Side-chain changes in a nanobody designed against ATP synthase subunit delta

The target was ATP synthase subunit delta from Chloroflexota.

Target sequence: MASSVIKRYGKAILDIAVEKNNKEIWIDNFRNSKDVMSDEDLKSFLISPEVPNSEKYKSINTLFTGFDKLFINFLKVLITKGQVNFYEGIMNEFFDQNQISEGKVSATITSFVDLSKAQEVEIIKKICEVFEVDDVDINKKLDKSILGGYIIKVGDTIIDCSTKNKLNDLQDHLLRSTAL

Starting nanobody sequence (both chains numbered sequentially): EVQLVESGGGVVQPGGSLRLSCAASGFTFIFFSMYWYRQAAGIERELIASIDAYGDTYYVDSVKGRFTISRDNSENTMYLQMNSLRAEDTGLYYCARSPPPFVPASYRPPLGTLYWGQGTLVTVSS

This is the structural model for those sequences.
């Protein structure tokens, strides 16, 4: 799934940034390449099967002169794998994962009826446990169409607590740090 | 939309100099090759010089050593410095942009595929 691949890249990049103690370099390189990488003319060029990869790499080297070598190699991997369209998702995942590593997360809880304070505390505690964070920013929503229970959304992760599978799938979630 | 606005044309005596400018907007300037074309009365537009996204340049033989093409990517502007002007340099000078990004300076797109400016007139007469 595209979401699974995006999450693996985001986690792998964060793991490398932590290991090398250079998160700020990755943050800066993502911020400074965001607008260029979103340009439709560049994206069409980088995706085109009629353009040799060597020409795509040359354009990346020229556009991002002075950027970190691992960041440049990450962009080249996306080109090689035909995954340039995942760039924005991967960048967002890296920033989301970086927030989590700093003990913060945002969650939307959609419920059939107003949650009691006891239910809210229990849900917050579980989110903190599963995501290994100290703080959760909660947005609450009512939606009668879910027919009962509640749904928790954290980033792209959805946890259906009405009658379906439990939070167990989140603990089985494994990010492979070998992609880079 | 793609917009190219030429300026700097005028009347000059043989042996004189002019500097043409092409202000670009509506696209990401740094990705594209840029061209100067010239059109004398009754003649098709002819290529004069080009500069690609990598900074490599090309000149036709008739202007080599006399004309210099350059670009300022921070100002989204291309220039043509014209020295040692001759009567045969008289014409309407057009700025143009390549259709695809990152083509080499030597690439010659079909004229109908280029994005054109309005032109600026250069007259070389005594």
């Amino acid at each position: 799934m595209a979401s699974s691949v995006i999450k693996r890249y985001g986690k792998a990049i964060l793991d490398i940034a932590v290991e090398k103690n250079n998160k700020e370099i990755w943050i800066d390189n993502f911020r400074n390449s965001k607008d260029v990488m979103s340009d439709e003319d560049l994206k069409s060029f980088l995706i085109s099967p009629e353009v040799p990869n060597s020409e795509k790499y040359k354009s990346i080297n020229t556009l991002f002169t002075g950027f970190d070598k691992l960041f440049i190699n990450f962009l080249k991997v996306l080109i090689t794998k035909g995954q340039v369209n995942f760039y924005e998702g991967i960048m967002n995942e890296f920033f989301d994962q970086n927030q989590i590593s700093e003990g913060k997360v945002s969650a939307t809880i959609t419920s059939f009826v107003d949650l009691s304070k006891a239910q809210e505390v229990e849900i917050i505690k579980k989110i903190c446990e599963v995501f290994e964070v100290d703080d959760v920013d909660i947005n609450k929503k009512l939606d009668k169409s879910i027919l009962g229970g509640y749904i928790i959304k954290v980033g792209d992760t959805i946890i259906d607590c009405s009658t379906k599978n439990k939070l167990n799938d989140l603990q089985d979630h494994l990010l492979r740090s070998t992609a880079l | 939309e793609v917009q190219l606005v030429e300026s700097g044309g005028g009347v000059v005596q043989p042996g004189g100099s002019l500097r043409l400018s092409c202000a670009a907007s509506g696209f990401t300037f740094i990705f594209f090759s840029m061209y100067w074309y010239r059109q004398a009365a009754g003649i098709e537009r002819e290529l004069i010089a080009s500069i690609d996204a990598y900074g490599d340049t090309y000149y036709v033989d008739s202007v080599k050593g006399r004309f210099t093409i350059s670009r300022d990517n921070s100002e989204n502007t291309m220039y043509l410095q014209m020295n040692s002007l001759r009567a045969e340099d008289t014409g309407l000078y057009y700025c143009a942009r390549s259709p695809p990004p990152f083509v080499p300076a030597s690439y010659r797109p079909p004229l109908g595929t280029l994005y054109w400016g309005q032109g600026t007139l250069v007259t070389v007469s005594s």

All structures and binding outcomes described here were computed, and none was measured.

Design 1 changed the nanobody by Y54F in CDR2 and F102L in CDR3. In the starting design, which served as the baseline, Y54 lay against target K58, S59 and T62, and F102 against target F45, S59 and L63. By the model, the variant was much less likely to bind. It could not be placed reliably on the target, so its contacts were unknown. Loss of either the tyrosine hydroxyl or the aromatic ring at 102 may have been responsible.

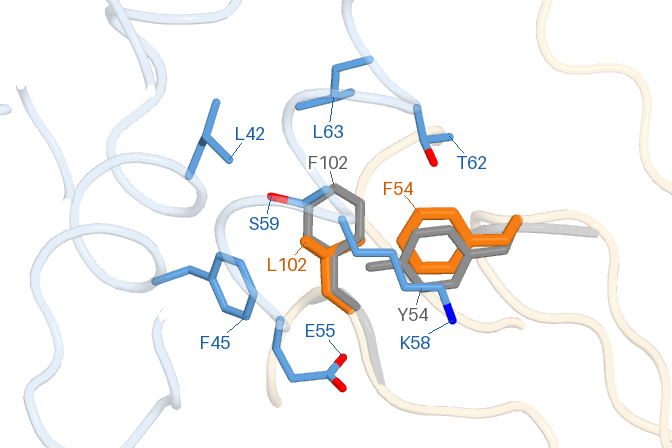
Y54F and F102L overlaid on the baseline pose, with old side chains in gray, new ones in orange and target residues, including F45, S59 and L63, in blue. The close-ups each come from a single predicted structure, whose polar contacts are dashed; the text counts only contacts that most of the models share.

Design 2 combined T28V in CDR1 with F102Y. T28 had formed a hydrogen bond to target D39, and F102 had occupied the largely nonpolar site at target F45 and L63. Binding became far less likely in the model, and no dependable complex emerged. A valine side chain cannot hydrogen-bond, and tyrosine would bring a hydroxyl among hydrophobic groups, so either change could have been costly.

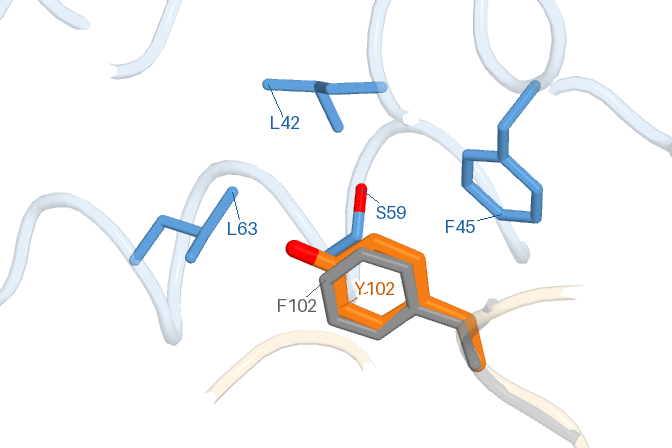
F102Y overlaid on the baseline pose, with target L42, F45, S59 and L63.

Design 3 carried I30F and F32D in CDR1, where I30 had touched target L63 and F32 had rested against target D41. The model judged it much less likely to bind and left its position uncertain. An aspartate beside D41 would probably be repelled, although the bulkier ring at 30 may also have interfered.

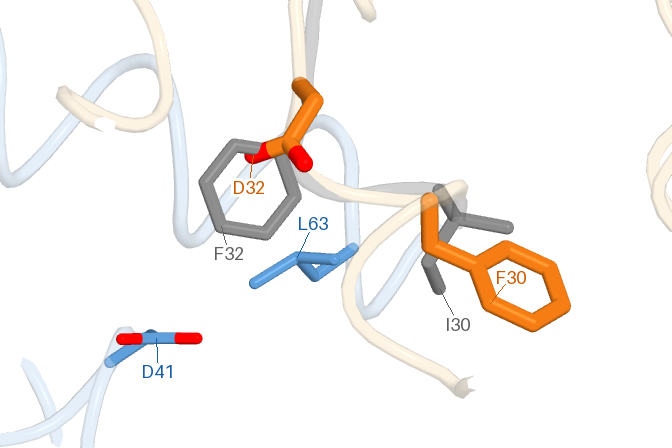
I30F and F32D overlaid on the baseline pose, with target D41 and L63.

Design 4 introduced A53Q and Y54F in CDR2. A53 had only grazed target T62, while Y54 had covered target K58, S59 and T62. The predicted likelihood of binding fell sharply, and no contacts could be assigned. Glutamine may have been too large for the space, or the missing hydroxyl at 54, shared with design 1, may have mattered.

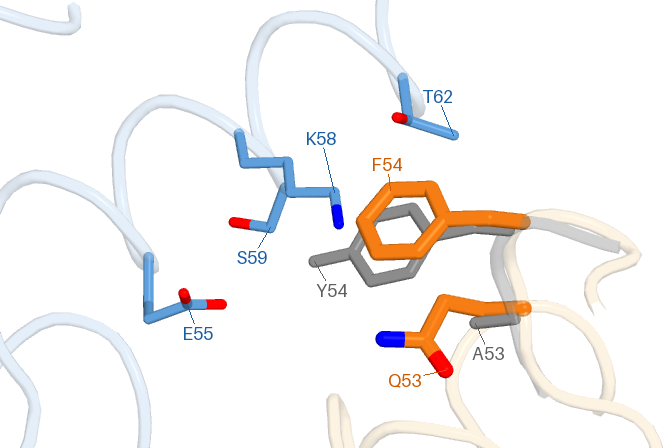
A53Q and Y54F overlaid on the baseline pose, with target K58, S59 and T62.

Design 5 paired T28R with F31Y in CDR1. T28 had hydrogen-bonded to target D39, and F31 had sat among target V36, D39, L42 and L63. This nanobody was far less likely to bind, by the model, and lacked a well-defined bound position. Arginine might seem to suit an acidic neighbor, but it may have been too long to replace the close hydrogen bond of threonine. The effect of F31Y could not be separated from this.

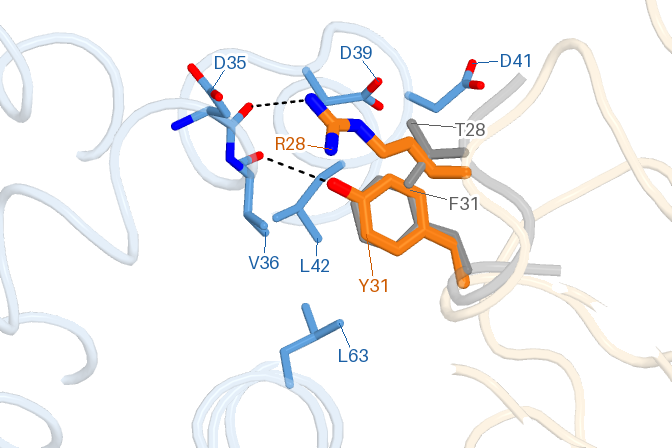
T28R and F31Y, with target V36, D39, D41, L42 and L63.

Design 6 made the changes F32M and Y54R, replacing the rings that had met target D41 and target K58, S59 and T62, respectively. The model rated binding much less likely and gave no trustworthy arrangement of the chains. Flexible side chains may have packed less well than flat rings, and arginine would have placed a positive charge near target K58.

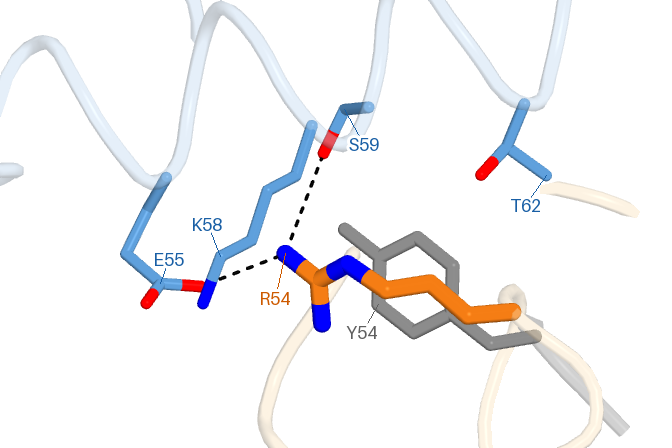
Y54R, with target E55, K58, S59 and T62.

Design 7 joined Y54F to P101V in CDR3. Y54 had lain along the target helix from K58 to T62, and P101 had touched target F45. Predicted binding was much less likely, with the interface unresolved. Removing proline may have loosened the loop, but the lost hydroxyl at 54 was also a possible cause.

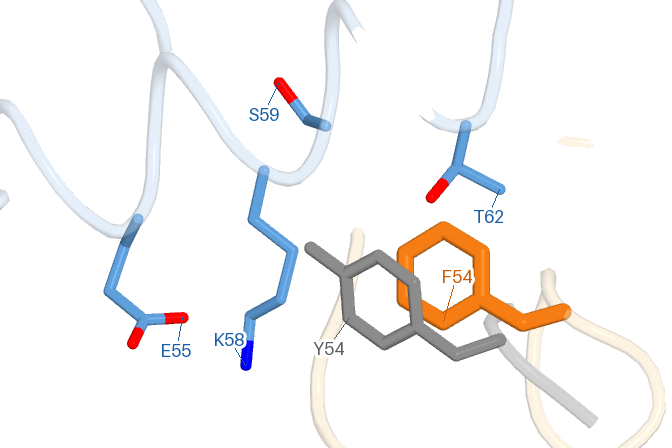
Y54F, with target E55, K58, S59 and T62.

Design 8 introduced P100R and P104F in CDR3, where neither proline had made consistent contact with the target. By the model, it was more likely to bind, and it became the baseline. R100 lay against target V51 and formed a salt bridge with target E55, while F104 rested on target E55 and K58. In CDR1, T28 now packed against target D39 and gained side-chain and backbone hydrogen bonds to target D41, whereas I30 lost contact with target L63 and F31 with target V36. The gain probably came from extending the interface with a complementary charge and a broad ring, although the share of each change was unknown.

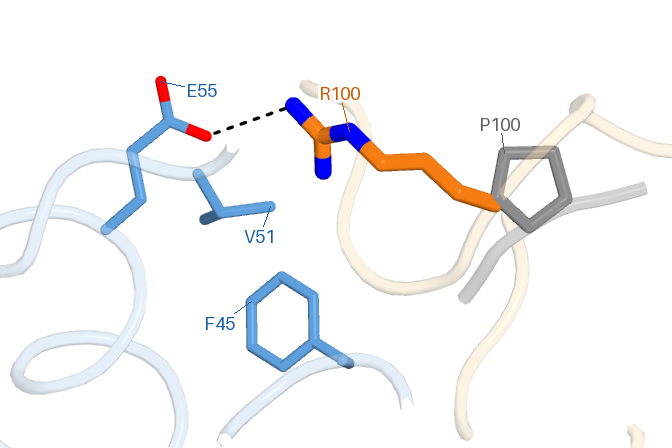
P100R, with target F45, V51 and E55.

Design 9 added Y54D and P101V to this baseline. There, Y54 had packed against target K58, S59 and T62 and hydrogen-bonded to the S59 backbone, and P101 had touched target D41 and F45. The modelled chance of binding dropped steeply, leaving no reliable contacts to examine. Aspartate was probably too short to reproduce the interactions of tyrosine, whatever its attraction to target K58, and valine may have altered the loop.

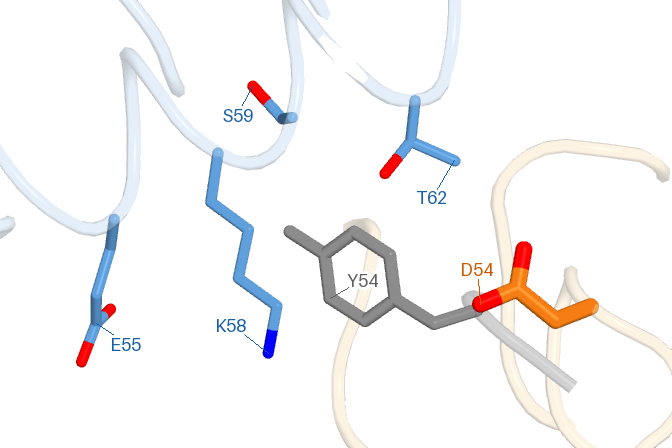
Y54D, with target E55, K58, S59 and T62.

Design 10 carried T28P and Y54K. T28 had hydrogen-bonded to target D39 and D41, and Y54 to the backbone of target S59. The model found it far less likely to bind and could not position it with confidence. Proline has neither a hydroxyl nor a backbone NH to donate, and lysine would exchange a ring for a positive charge beside target K58, so both sites may have suffered.

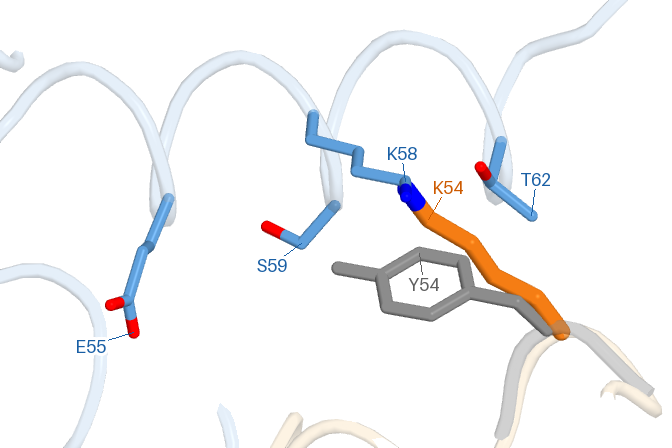
Y54K overlaid on the baseline pose, with target K58, S59 and T62.

Design 11 combined F27N in CDR1 with F102Q. F27 had made only marginal contact with target D41, whereas F102 had packed against target F45, S59 and L63. Binding was predicted to be much less likely, and the geometry of the complex was uncertain. Polar glutamine was plausibly a poor match for the hydrophobic site, though replacing F27 could also have disturbed the shape of CDR1.

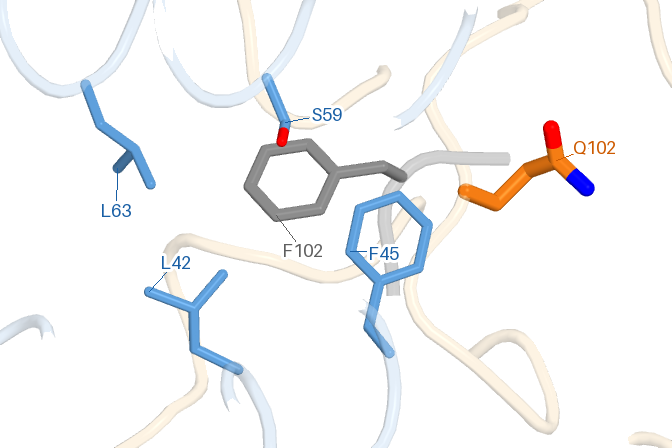
F102Q overlaid on the baseline pose, with target L42, F45, S59 and L63.

Design 12 made the changes I30R and F31Y. In the baseline, I30 had no persistent target contact, and F31 lay against target D39, L42 and L63. The model rated this design more likely to bind, and both changes were carried forward. R30 just brushed target L63, and Y31 kept the partners of F31, so the contacts did not explain the gain. Tyrosine was evidently tolerated at 31 here, which made T28R the likelier cause of the loss in design 5.

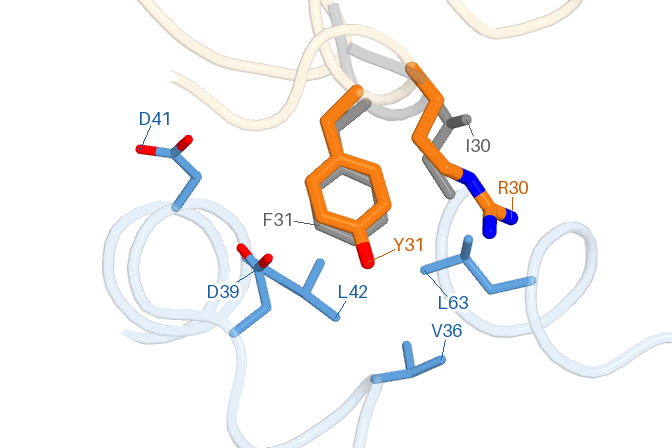
I30R and F31Y, with target D39, L42 and L63.

Design 13 removed two hydroxyls from the new baseline through Y31F and Y54F. Y31 had touched target D39, L42 and L63, and Y54 had touched target K58, S59 and T62 while bonding to the S59 backbone. The result was far less likely to bind, by the model. F31 kept the same partners and F102 gained contact with target L42, but F54 retained only target T62. This suggested that the hydroxyl at 54 had held the ring along the target helix through its hydrogen bond.

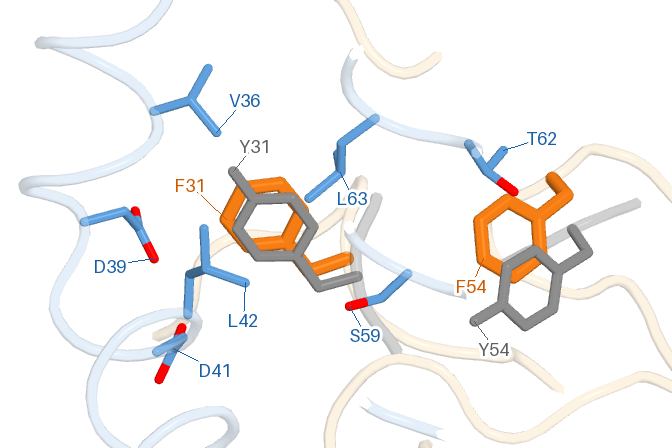
Y31F and Y54F, with target D39, L42, S59, T62 and L63.

Design 14 paired Y54F with F102H. Both old residues had met target S59, with Y54 also reaching target K58 and T62, and F102 target F45 and L63. The computed likelihood of binding was much lower, and no credible bound arrangement was found. Besides the loss of the hydroxyl at 54, the smaller, more polar histidine ring may have fitted poorly among nonpolar residues.

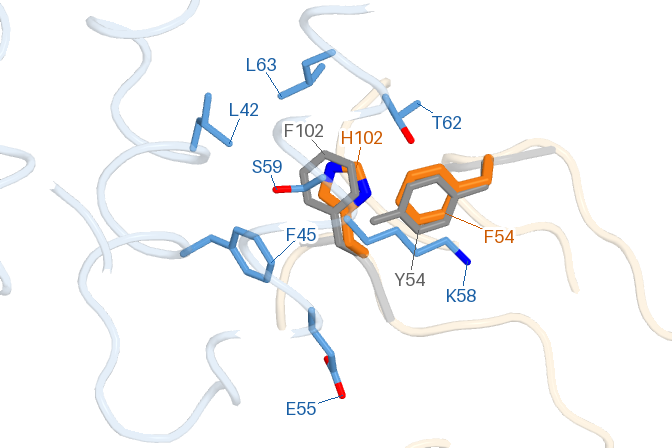
Y54F and F102H overlaid on the baseline pose, with target F45, K58, S59, T62 and L63.

Design 15 combined Y31F with T113S in CDR3. Y31 had rested against target D39, L42 and L63, and T113 had made no lasting contact with the target. By the model, this design was more likely to bind, and it replaced design 12 as the baseline. F31 touched the same residues and S113 gained no stable partner, so the contacts left the improvement unexplained. Because Y31F was also present in design 13, the result pointed to Y54F as the probable cause of that loss.

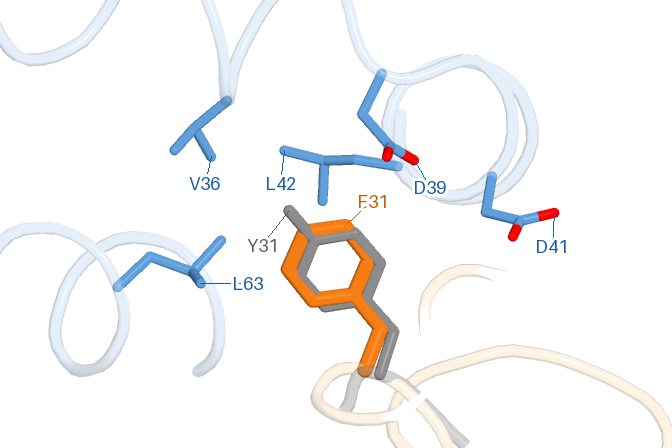
Y31F, with target D39, L42 and L63.

Design 15 was the best overall and was predicted to be far more likely to bind than the starting nanobody, with a confidently modelled interface. It carried I30R, P100R, P104F and T113S, and position 31 had returned to phenylalanine.

Final nanobody sequence: EVQLVESGGGVVQPGGSLRLSCAASGFTFRFFSMYWYRQAAGIERELIASIDAYGDTYYVDSVKGRFTISRDNSENTMYLQMNSLRAEDTGLYYCARSPRPFVFASYRPPLGSLYWGQGTLVTVSS

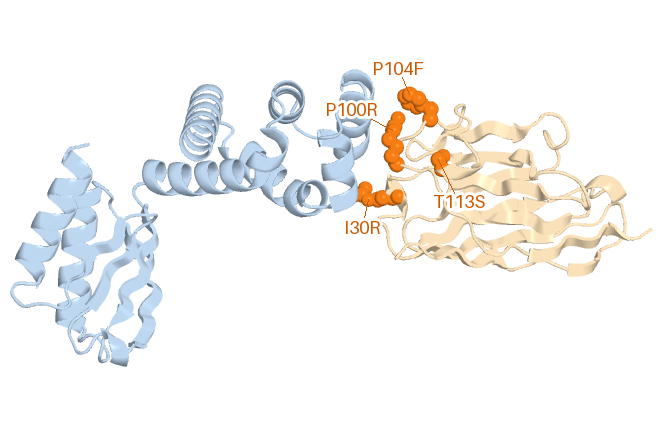
The whole final complex, with the target in pale blue, the nanobody in pale orange and side chains that differ from the start as orange spheres.

Taken together, the predictions favored a binder that covered the nonpolar target residues L42, F45 and L63 with aromatic rings and made specific polar contacts around them. The rings came from F102 and from position 31, which accepted phenylalanine or tyrosine, while F32 and P101 packed nearby against target D41. Position 28 suited a small hydrogen-bond donor, threonine, facing target D39 and D41. Position 54 had the best-supported preference, for tyrosine, whose ring lay along target K58, S59 and T62 and whose hydroxyl could reach the S59 backbone. In CDR3, the predictions favored a long, positive side chain at 100, which paired with target E55 and touched target F45 and V51, together with an aromatic ring at 104 against target E55 and K58.

The predictions disfavored every design that replaced T28, F32, Y54, P101 or F102, although changes always came in pairs, and P101 was only ever changed alongside Y54. With that caution, they argued against removing the hydroxyl or ring at 54, making 102 smaller or more polar, disrupting the hydrogen bonds at 28, or placing a negative charge beside target D41. Each predicted gain kept the central contacts and included a change at a position that had not been steadily engaging the target.